# Recognition of a phosphoribosyltransferase surface by a minibinder

The surface covered in this study consisted of an exposed β-strand and the helices beside it, on a phosphoribosyltransferase from a Candidatus Woesearchaeota archaeon. It offered backbone groups for hydrogen bonding and a hydrophobic patch bordered by charged and polar side chains.

Target sequence: MFKDREEAGRGLAAKLSSYKGKKDVLVLGIPRGGIATAVEIARELALPLDIVVVKKIGAPHNEELAVGAVGLNEIYLNVDVVRSSEVSQDYIAKIAKEKQKEVKRRYALLRGKKPMYTVKGKIIILVDDGVATGATMMMAIKIIRQQSPAKIVVAIPVAPPETVRELEKEADTVVCLERPAFFMAIGQFYEQFPQIEDKIAKRMLQEMWRKSSGK

Starting minibinder, 72 residues: MSRRSSSKELVLIIARSPNDSERWFRFRLADPDDGDPIDLLVRASDTDDLVLGLKIVRAFVEKNGFELVPEE

Here is the predicted structure of the unmutated complex.
Amino acid sequence: MFKDREEAGRGLAAKLSSYKGKKDVLVLGIPRGGIATAVEIARELALPLDIVVVKKIGAPHNEELAVGAVGLNEIYLNVDVVRSSEVSQDYIAKIAKEKQKEVKRRYALLRGKKPMYTVKGKIIILVDDGVATGATMMMAIKIIRQQSPAKIVVAIPVAPPETVRELEKEADTVVCLERPAFFMAIGQFYEQFPQIEDKIAKRMLQEMWRKSSGK
Amino acid sequence: MSRRSSSKELVLIIARSPNDSERWFRFRLADPDDGDPIDLLVRASDTDDLVLGLKIVRAFVEKNGFELVPEE
């Protein structure tokens, strides 16, 4: 369906053309694959680019079960899941602290010493290369919402229809190019879907930031 | 501000998502290792959620060295 993440990003940029060159719009890619797609959106629309890092707090005996999410300055907990999983409060506090350190390390790895961006009052375009269950994107929306953006726009090339409906409840706008009824994996919709390593993701970001520094 | 006589208050903040059906308790915690405050967001459906959230805040304070601090 899509050739690669770059083609998918260009398709999303076409749907987001009203944002081209606007002040106070920021594109945030979800590492790692979302960075490649976000780069194309930011390039086509002449918008600033950065990343958003979130980490899941998984239950101790079932890492698939998310009891919360951690961002740079936020720890989000869903107490319904905490209660149903019978996770101890001590475990949650310990793992949340560990995950926050991971979040800080991931930001430093990919961004170096670049000053952190601000979200308040901005239109935030959250980007990934596709969404299956929506868990990571939902965590990103909730973390970003706490920073008082003017608007949250989700931009994804492909997701199941039910996942798009769930995202629409939390984001202000969801732009999704393909909503297939039969969805096994994100890579199914790409001819080329290589694993993107941290070194490559970092290089993509540095290239964009070098151009925006101008001189 | 460095006013020693000023009263410090801890305020329970119920935050709302853009979805009116969803509310959050927000607890601002200071991590002594980091210096910057961090917000613990606990989804709020009822008072039992508040009690559980407060137990989790206690674990942060007692076991992980955080301090519960006022907003601004």
């Amino acid at each position: 369906m899509f050739k690669d993440r770059e083609e998918a990003g260009r398709g999303l940029a076409a749907k987001l053309s009203s944002y081209k060159g606007k002040k106070d719009v920021l594109v945030l890619g979800i590492p790692r694959g979302g960075i490649a797609t976000a780069v194309e959106i930011a390039r086509e629309l002449a918008l600033p680019l950065d990343i958003v890092v979130v980490k899941k707090i998984g239950a101790p005996h079932n890492e698939e079960l998310a009891v919360g999410a951690v961002g740079l300055n936020e720890i989000y907990l869903n107490v319904d899941v905490v209660r149903s999983s019978e996770v101890s409060q001590d475990y949650i506090a310990k793992i949340a602290k560990e995950k926050q350190k991971e979040v800080k390390r991931r930001y430093a790895l990919l961004r170096g010493k670049k000053p952190m961006y601000t979200v308040k009052g901005k239109i935030i375009i959250l980007v990934d290369d596709g969404v299956a269950t929506g868990a990571t994107m939902m965590m990103a929306i909730k973390i970003i919402r706490q920073q008082s953006p003017a608007k949250i726009v989700v931009a994804i090339p492909v997701a199941p229809p039910e996942t798009v409906r769930e995202l629409e409840k939390e984001a202000d706008t969801v732009v999704c190019l393909e909503r297939p009824a039969f969805f096994m994996a994100i890579g199914q919709f790409y001819e080329q879907f290589p694993q993107i390593e941290d070194k490559i993701a970092k290089r993509m970001l540095q290239e964009m930031w070098r151009k925006s520094s101008g001189k | 501000m460095s006013r020693r006589s000023s009263s410090k208050e801890l305020v329970l903040i119920i935050a709302r998502s853009p979805n009116d059906s969803e509310r959050w308790f927000r607890f601002r915690l200071a991590d002594p290792d980091d210096g910057d405050p961090i917000d613990l967001l606990v989804r709020a459906s009822d008072t039992d959620d508040l009690v559980l959230g407060l137990k989790i805040v206690r674990a942060f304070v007692e076991k992980n060295g955080f301090e519960l601090v006022p907003e601004e």

All structures and binding outcomes here were predicted by computer, and none was measured.

In the starting complex, the binder's second strand paired with the target's backbone at Asn73, Ile75 and Leu77. The binder's helix lay across the neighbouring surface, from Val79 and Arg83 of the target to its Ala93 and Lys97. A script chose the substitutions, and each was made on the best design so far.

## L40A

In the L40A design, the predicted bond with the target was far weaker than in the starting design. Leu40, on the binder's second strand, had rested against the target's Ile75 and Leu77. With alanine, no reliable placement of the binder emerged. A methyl group was probably too short to cover these hydrophobic side chains, and leucine was kept.

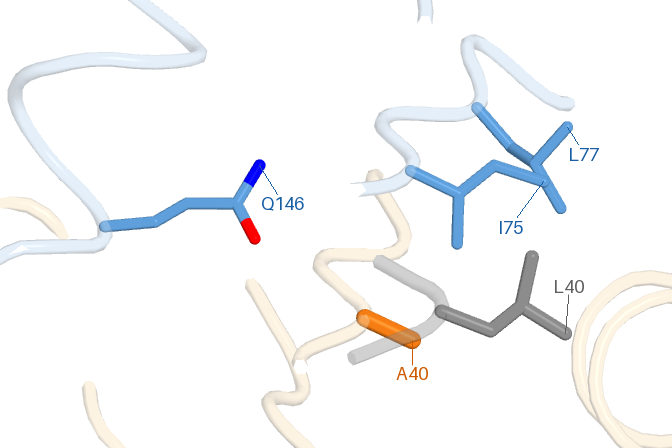
L40A beside target residues Ile75, Leu77 and Gln146, with the old side chain in gray, the new one in orange and the target's residues in blue. Only one of the repeated predictions is pictured each time, with dashes for its possible hydrogen bonds; the discussion ignores those that don't recur across predictions.

## R26F

The computed outcome of R26F for engagement of the target was a loss. Arg26, on the binder's first strand, had made no lasting contact with the target, yet the phenylalanine version could not be positioned with confidence. The contacts did not explain this result. Arginine stayed.

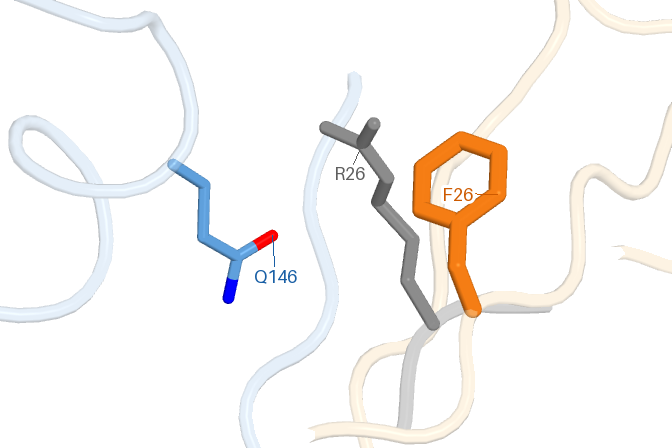
R26F on the binder, shown with the target's Gln146.

## D34P

Of the starting design and the D34P variant, the better predicted binder was the starting design. Asp34, in a binder loop, had formed a salt bridge with the target's Lys104. Proline left the binding geometry uncertain and was discarded. It both removed the charge and restricted the backbone, and either effect could have been responsible.

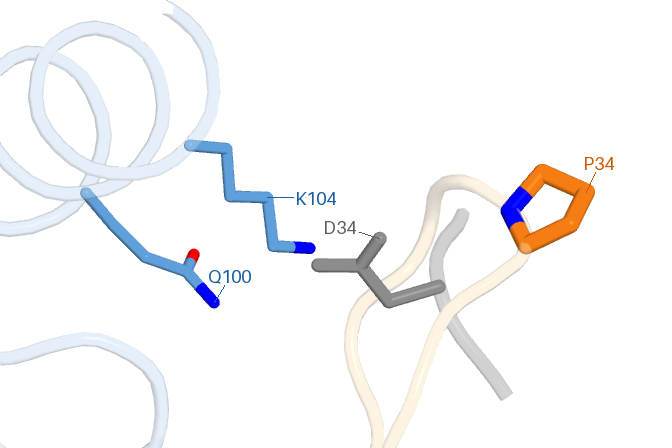
D34P with Gln100 and Lys104 of the target.

## D49L

As I read the prediction, D49L was a loss for binding. Asp49, on the binder's helix, had paired its charge with the target's Arg83. Leucine could not supply that salt bridge, and the model settled on no convincing complex. The site seemed to suit a carboxylate better than a hydrocarbon of similar shape, and aspartate remained.

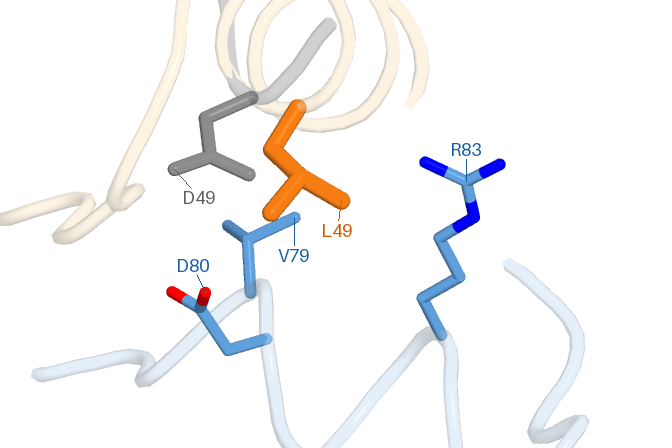
D49L near the target's Val79, Asp80 and Arg83.

## K55Q

K55Q was predicted to leave the binder about as able to bind the target as before. Lys55, on the binder's helix, had leaned against the target's Gln89. Glutamine preserved that packing and added a hydrogen bond to the same residue. Exposed hydrogen bonds compete with water, which may be why this one brought no evident benefit. The substitution was not adopted.

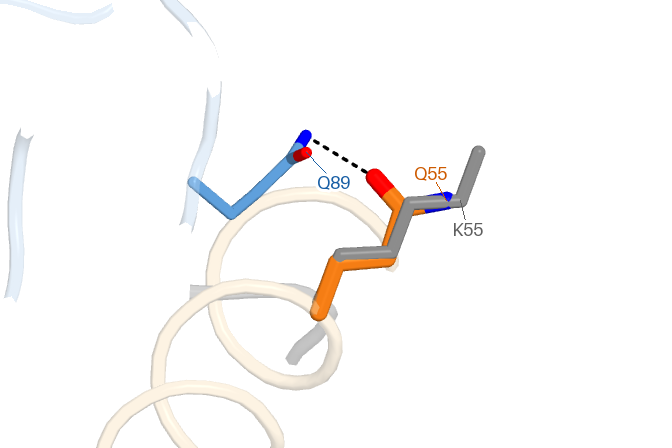
K55Q next to the target's Gln89.

## L41E

With L41E, the modelled association was far weaker than in the starting design, which remained the best design so far. Leu41, on the binder's second strand, had made backbone hydrogen bonds with the target's Ile75 and Leu77 while packing against its Glu74 and Gln146. The glutamate variant had no dependable bound arrangement. It plausibly suffered both from lost hydrophobic packing and from a negative charge brought close to Glu74.

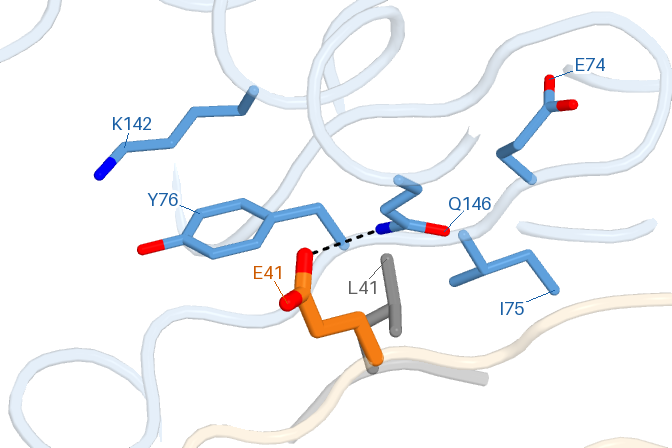
L41E among target residues Glu74, Ile75, Tyr76, Lys142 and Gln146.

## A59D

For engagement of the target, A59D brought a predicted loss. Ala59, on the binder's helix, had sat against the target's Gln89, and with aspartate the binder's position became doubtful. Repulsion from the target's nearby Asp90 was a possible cause, as was the cost of partly shielding a charge from water. Alanine was retained.

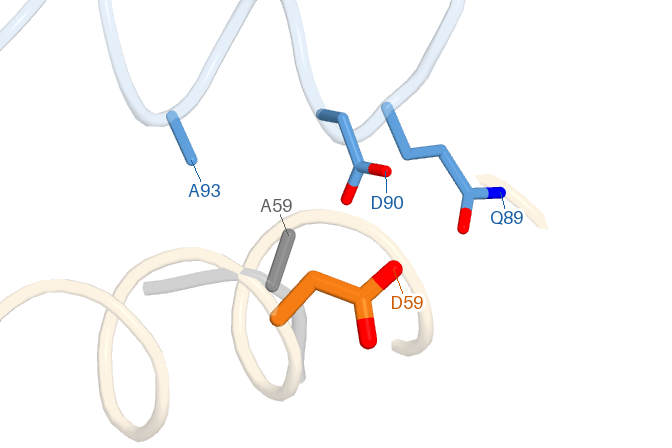
A59D with the target's Gln89, Asp90 and Ala93.

## A59T

Between the starting design and the A59T variant, neither was clearly the better predicted binder. Threonine kept the packing against the target's Gln89 and also hydrogen-bonded to it. Elsewhere, gains such as a salt bridge from binder Asp46 to target Arg83 came with losses such as the packing of binder Lys55 against Gln89. Threonine was not carried forward, but its tolerance suggested that aspartate's difficulty had been charge more than size.

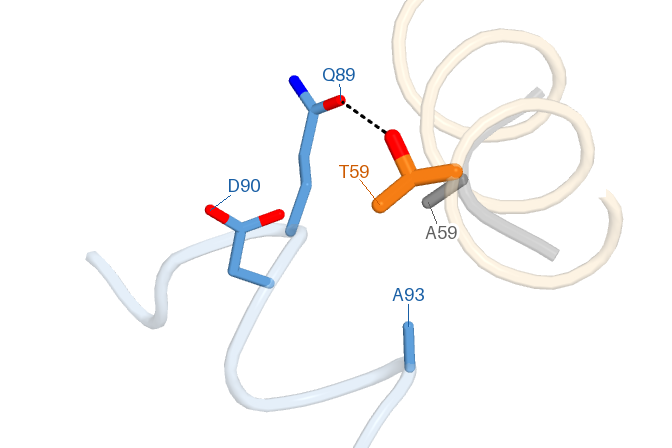
A59T alongside Gln89, Asp90 and Ala93 of the target.

## A44F

In my reading, A44F was a gain for predicted binding, and it became the best design so far. Ala44, at the end of the binder's second strand, had had no consistent contact with the target, and phenylalanine only grazed the target's Val79 and Asp80.

More happened on either side. Binder Arg43 gained packing against target Tyr76 and a backbone hydrogen bond with Val79, while binder Ser45 gained a hydrogen bond to Asp80. The binder's Trp24 and Leu52 lost their packing against the target's Tyr76 and Val82, respectively. The ring may therefore have helped indirectly, by seating the strand so that its pairing ran further.

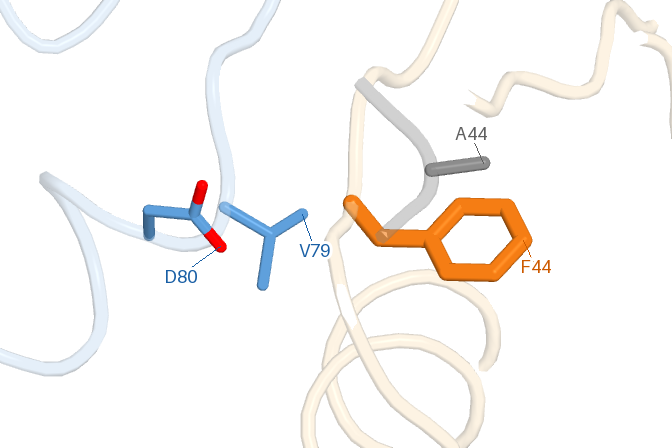
A44F beside the target's Val79 and Asp80.

## D39S

Added to the A44F design, D39S was expected to leave binding about unchanged. Asp39, on the binder's second strand, had hydrogen-bonded backbone to backbone with the target's Asn73 and Ile75. Serine maintained those bonds and added one to the target's Gln146. The negative charge thus appeared dispensable, but with no clear advantage to serine, aspartate stayed.

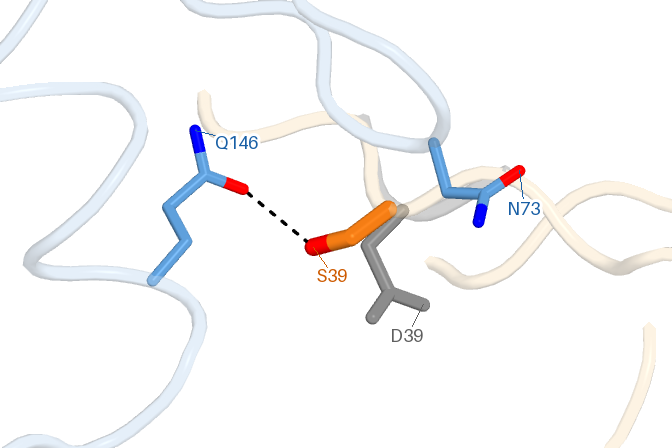
D39S with target residues Asn73 and Gln146.

## V42L

In the V42L design, the computed hold on the target was far weaker than in the best design so far. Val42, on the binder's second strand, had only brushed the target's Leu77 and Val79, whereas leucine packed against both. The contacts alone did not account for the loss. Valine's branching near the backbone favors strands, and the longer leucine may have fitted at the cost of strain. Valine was kept.

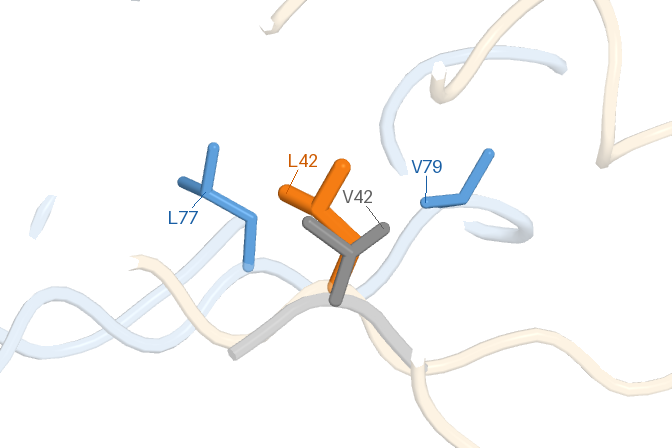
V42L with the target's Leu77 and Val79.

## F60L

The predicted effect of F60L on engagement of the target was an improvement. Phe60, on the binder's helix, had touched the target's Ile75, Ala93 and Ala96, and leucine retained only the contact with Ala93. Elsewhere, the backbone of binder Asp39 gained a hydrogen bond to target Gln146, and binder Phe44 settled onto target Val79, although binder Asn64 stopped packing against Ala93. A smaller hydrophobic side chain perhaps let the rest of the interface sit more comfortably. F60L joined A44F in the best design so far.

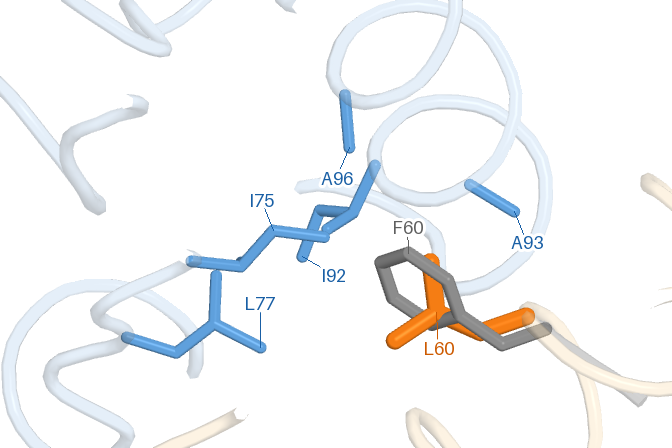
F60L among the target's Ile75, Leu77, Ile92, Ala93 and Ala96.

## L41A

Of the best design so far and its L41A variant, the former was predicted to bind better. Alanine preserved the binder strand's backbone bonds to the target's Ile75 and Leu77 and still touched its Gln146, but lacked leucine's contact with target Tyr76. The packing of binder Phe44 against target Val79 also disappeared, as did the backbone hydrogen bond from binder Ser45 to target Asp80. Together with L41E, this pointed to a need for hydrophobic bulk, and leucine remained.

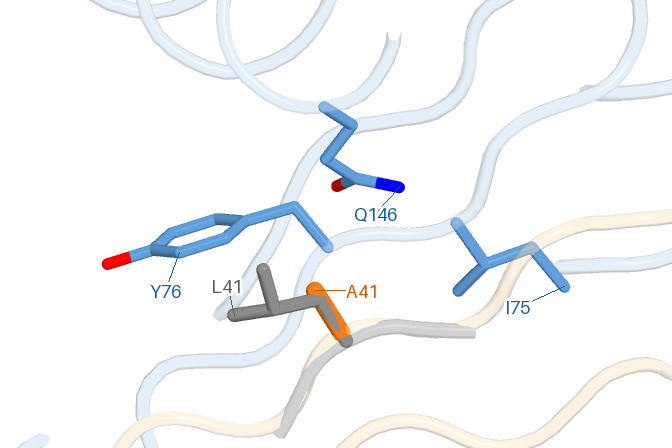
L41A near Ile75, Tyr76 and Gln146 of the target.

## D39V

I took D39V to be a large loss for predicted binding. The binder's strand still paired with the target's Asn73 and Ile75, but its backbone bond to target Gln146 was gone. Binder Phe44 lost its packing against target Val79, while binder Ile38 and Ile56 gained contacts with target Asn73 and Leu77, respectively. Since serine had been tolerated earlier, valine's branched, nonpolar side chain was a likelier cause than the missing charge. The substitution was dropped.

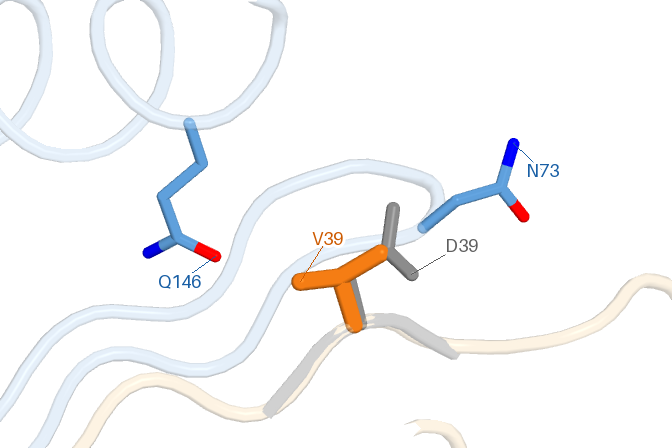
D39V beside the target's Asn73 and Gln146.

## L52F

L52F was predicted to leave the binder less able to bind the target. Leu52, on the binder's helix, had lain against the target's Val79, Arg83 and Gln89, and phenylalanine reached Val82 as well. However, binder Phe44 no longer packed against Val79, and binder Asp31 switched its salt bridge from target Lys97 to Lys104. The ring may have made room for itself by shifting the binder. It was not retained.

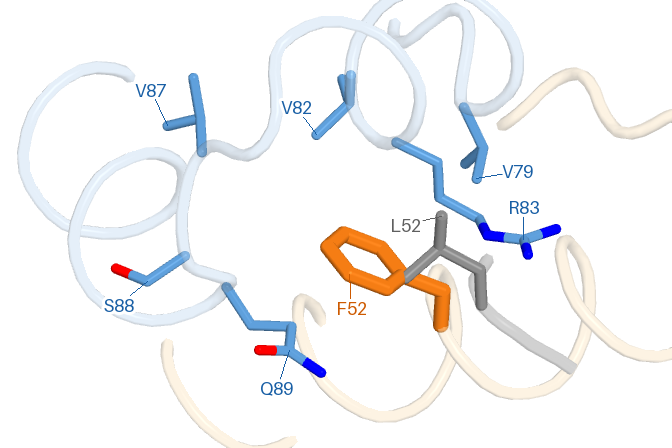
L52F with target residues Val79, Val82, Arg83, Val87, Ser88 and Gln89.

## L52V

With L52V, the modelled bond to the target was weaker than in the best design so far. Valine still met the target's Val79 and Arg83 but no longer reached its Gln89, and new packing by the binder's Ile38 and Ile56 evidently did not compensate. With larger and smaller replacements both disfavored, leucine seemed to match the available space, and it stayed.

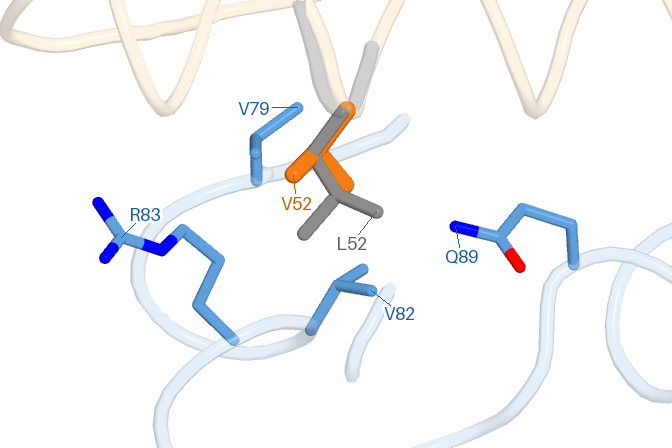
L52V near the target's Val79, Val82, Arg83 and Gln89.

## I56F

The computed consequence of I56F for engagement of the target was a loss. Ile56, on the binder's helix, had nestled against the target's Val82, Gln89 and Ile92. Phenylalanine extended this patch to Val87 and Ser88, but the binder's Leu52 and Lys55 both lost their packing against Gln89, and binder Asp39 lost its bond to target Gln146. The bulkier side chain probably gained its contacts at its neighbours' expense, and isoleucine was kept.

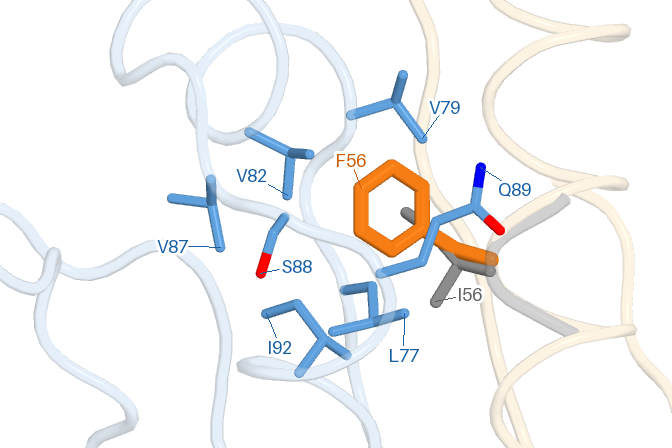
I56F among Leu77, Val79, Val82, Val87, Ser88, Gln89 and Ile92 of the target.

## The final design

The best design overall carried A44F and F60L. It was predicted to bind far better than the starting design, and its interface was modelled with confidence.

Final sequence: MSRRSSSKELVLIIARSPNDSERWFRFRLADPDDGDPIDLLVRFSDTDDLVLGLKIVRALVEKNGFELVPEE

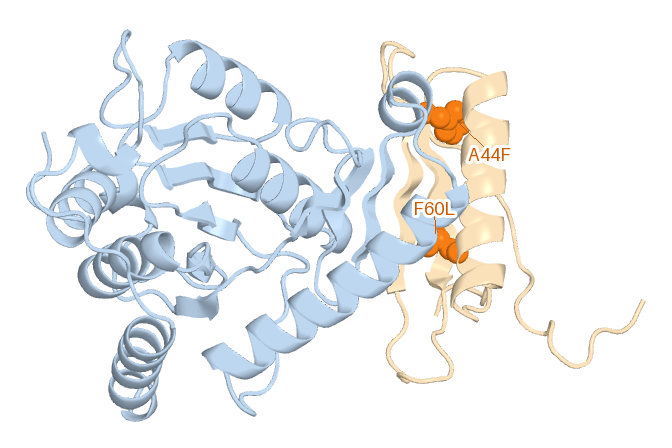
The whole final complex, with the target in pale blue, the binder in pale orange and the side chains that differ from the start as orange spheres.

## What this target wanted from a binder

The predictions favored a binder strand paired with the target's backbone from Asn73 to Val79. Along that strand, they preferred leucine at position 40 over the target's Ile75 and Leu77, leucine at 41 against its Tyr76 and Gln146, a compact valine at 42, and phenylalanine rather than alanine at 44. Binder position 39 suited a small polar residue, either aspartate or serine.

On the binder's helix, they favored medium-sized aliphatic side chains: Leu52, Ile56 and Leu60. Positions 55 and 59 accepted neutral polar residues, although added hydrogen bonds to the target's Gln89 brought no clear gain. At the rim, the binder's Asp34 and Asp49, opposite the target's Lys104 and Arg83, fared better than their uncharged replacements.

The largest predicted losses came from shortening the binder's Leu40, making position 41 acidic, lengthening Val42 or putting valine at 39. The predictions also argued against aspartate at 59 and phenylalanine at 26. At binder positions 52, 56 and 60, phenylalanine touched more of the target, yet the preferred side chain was each time a leucine or isoleucine, suggesting that fit mattered more here than extent of contact.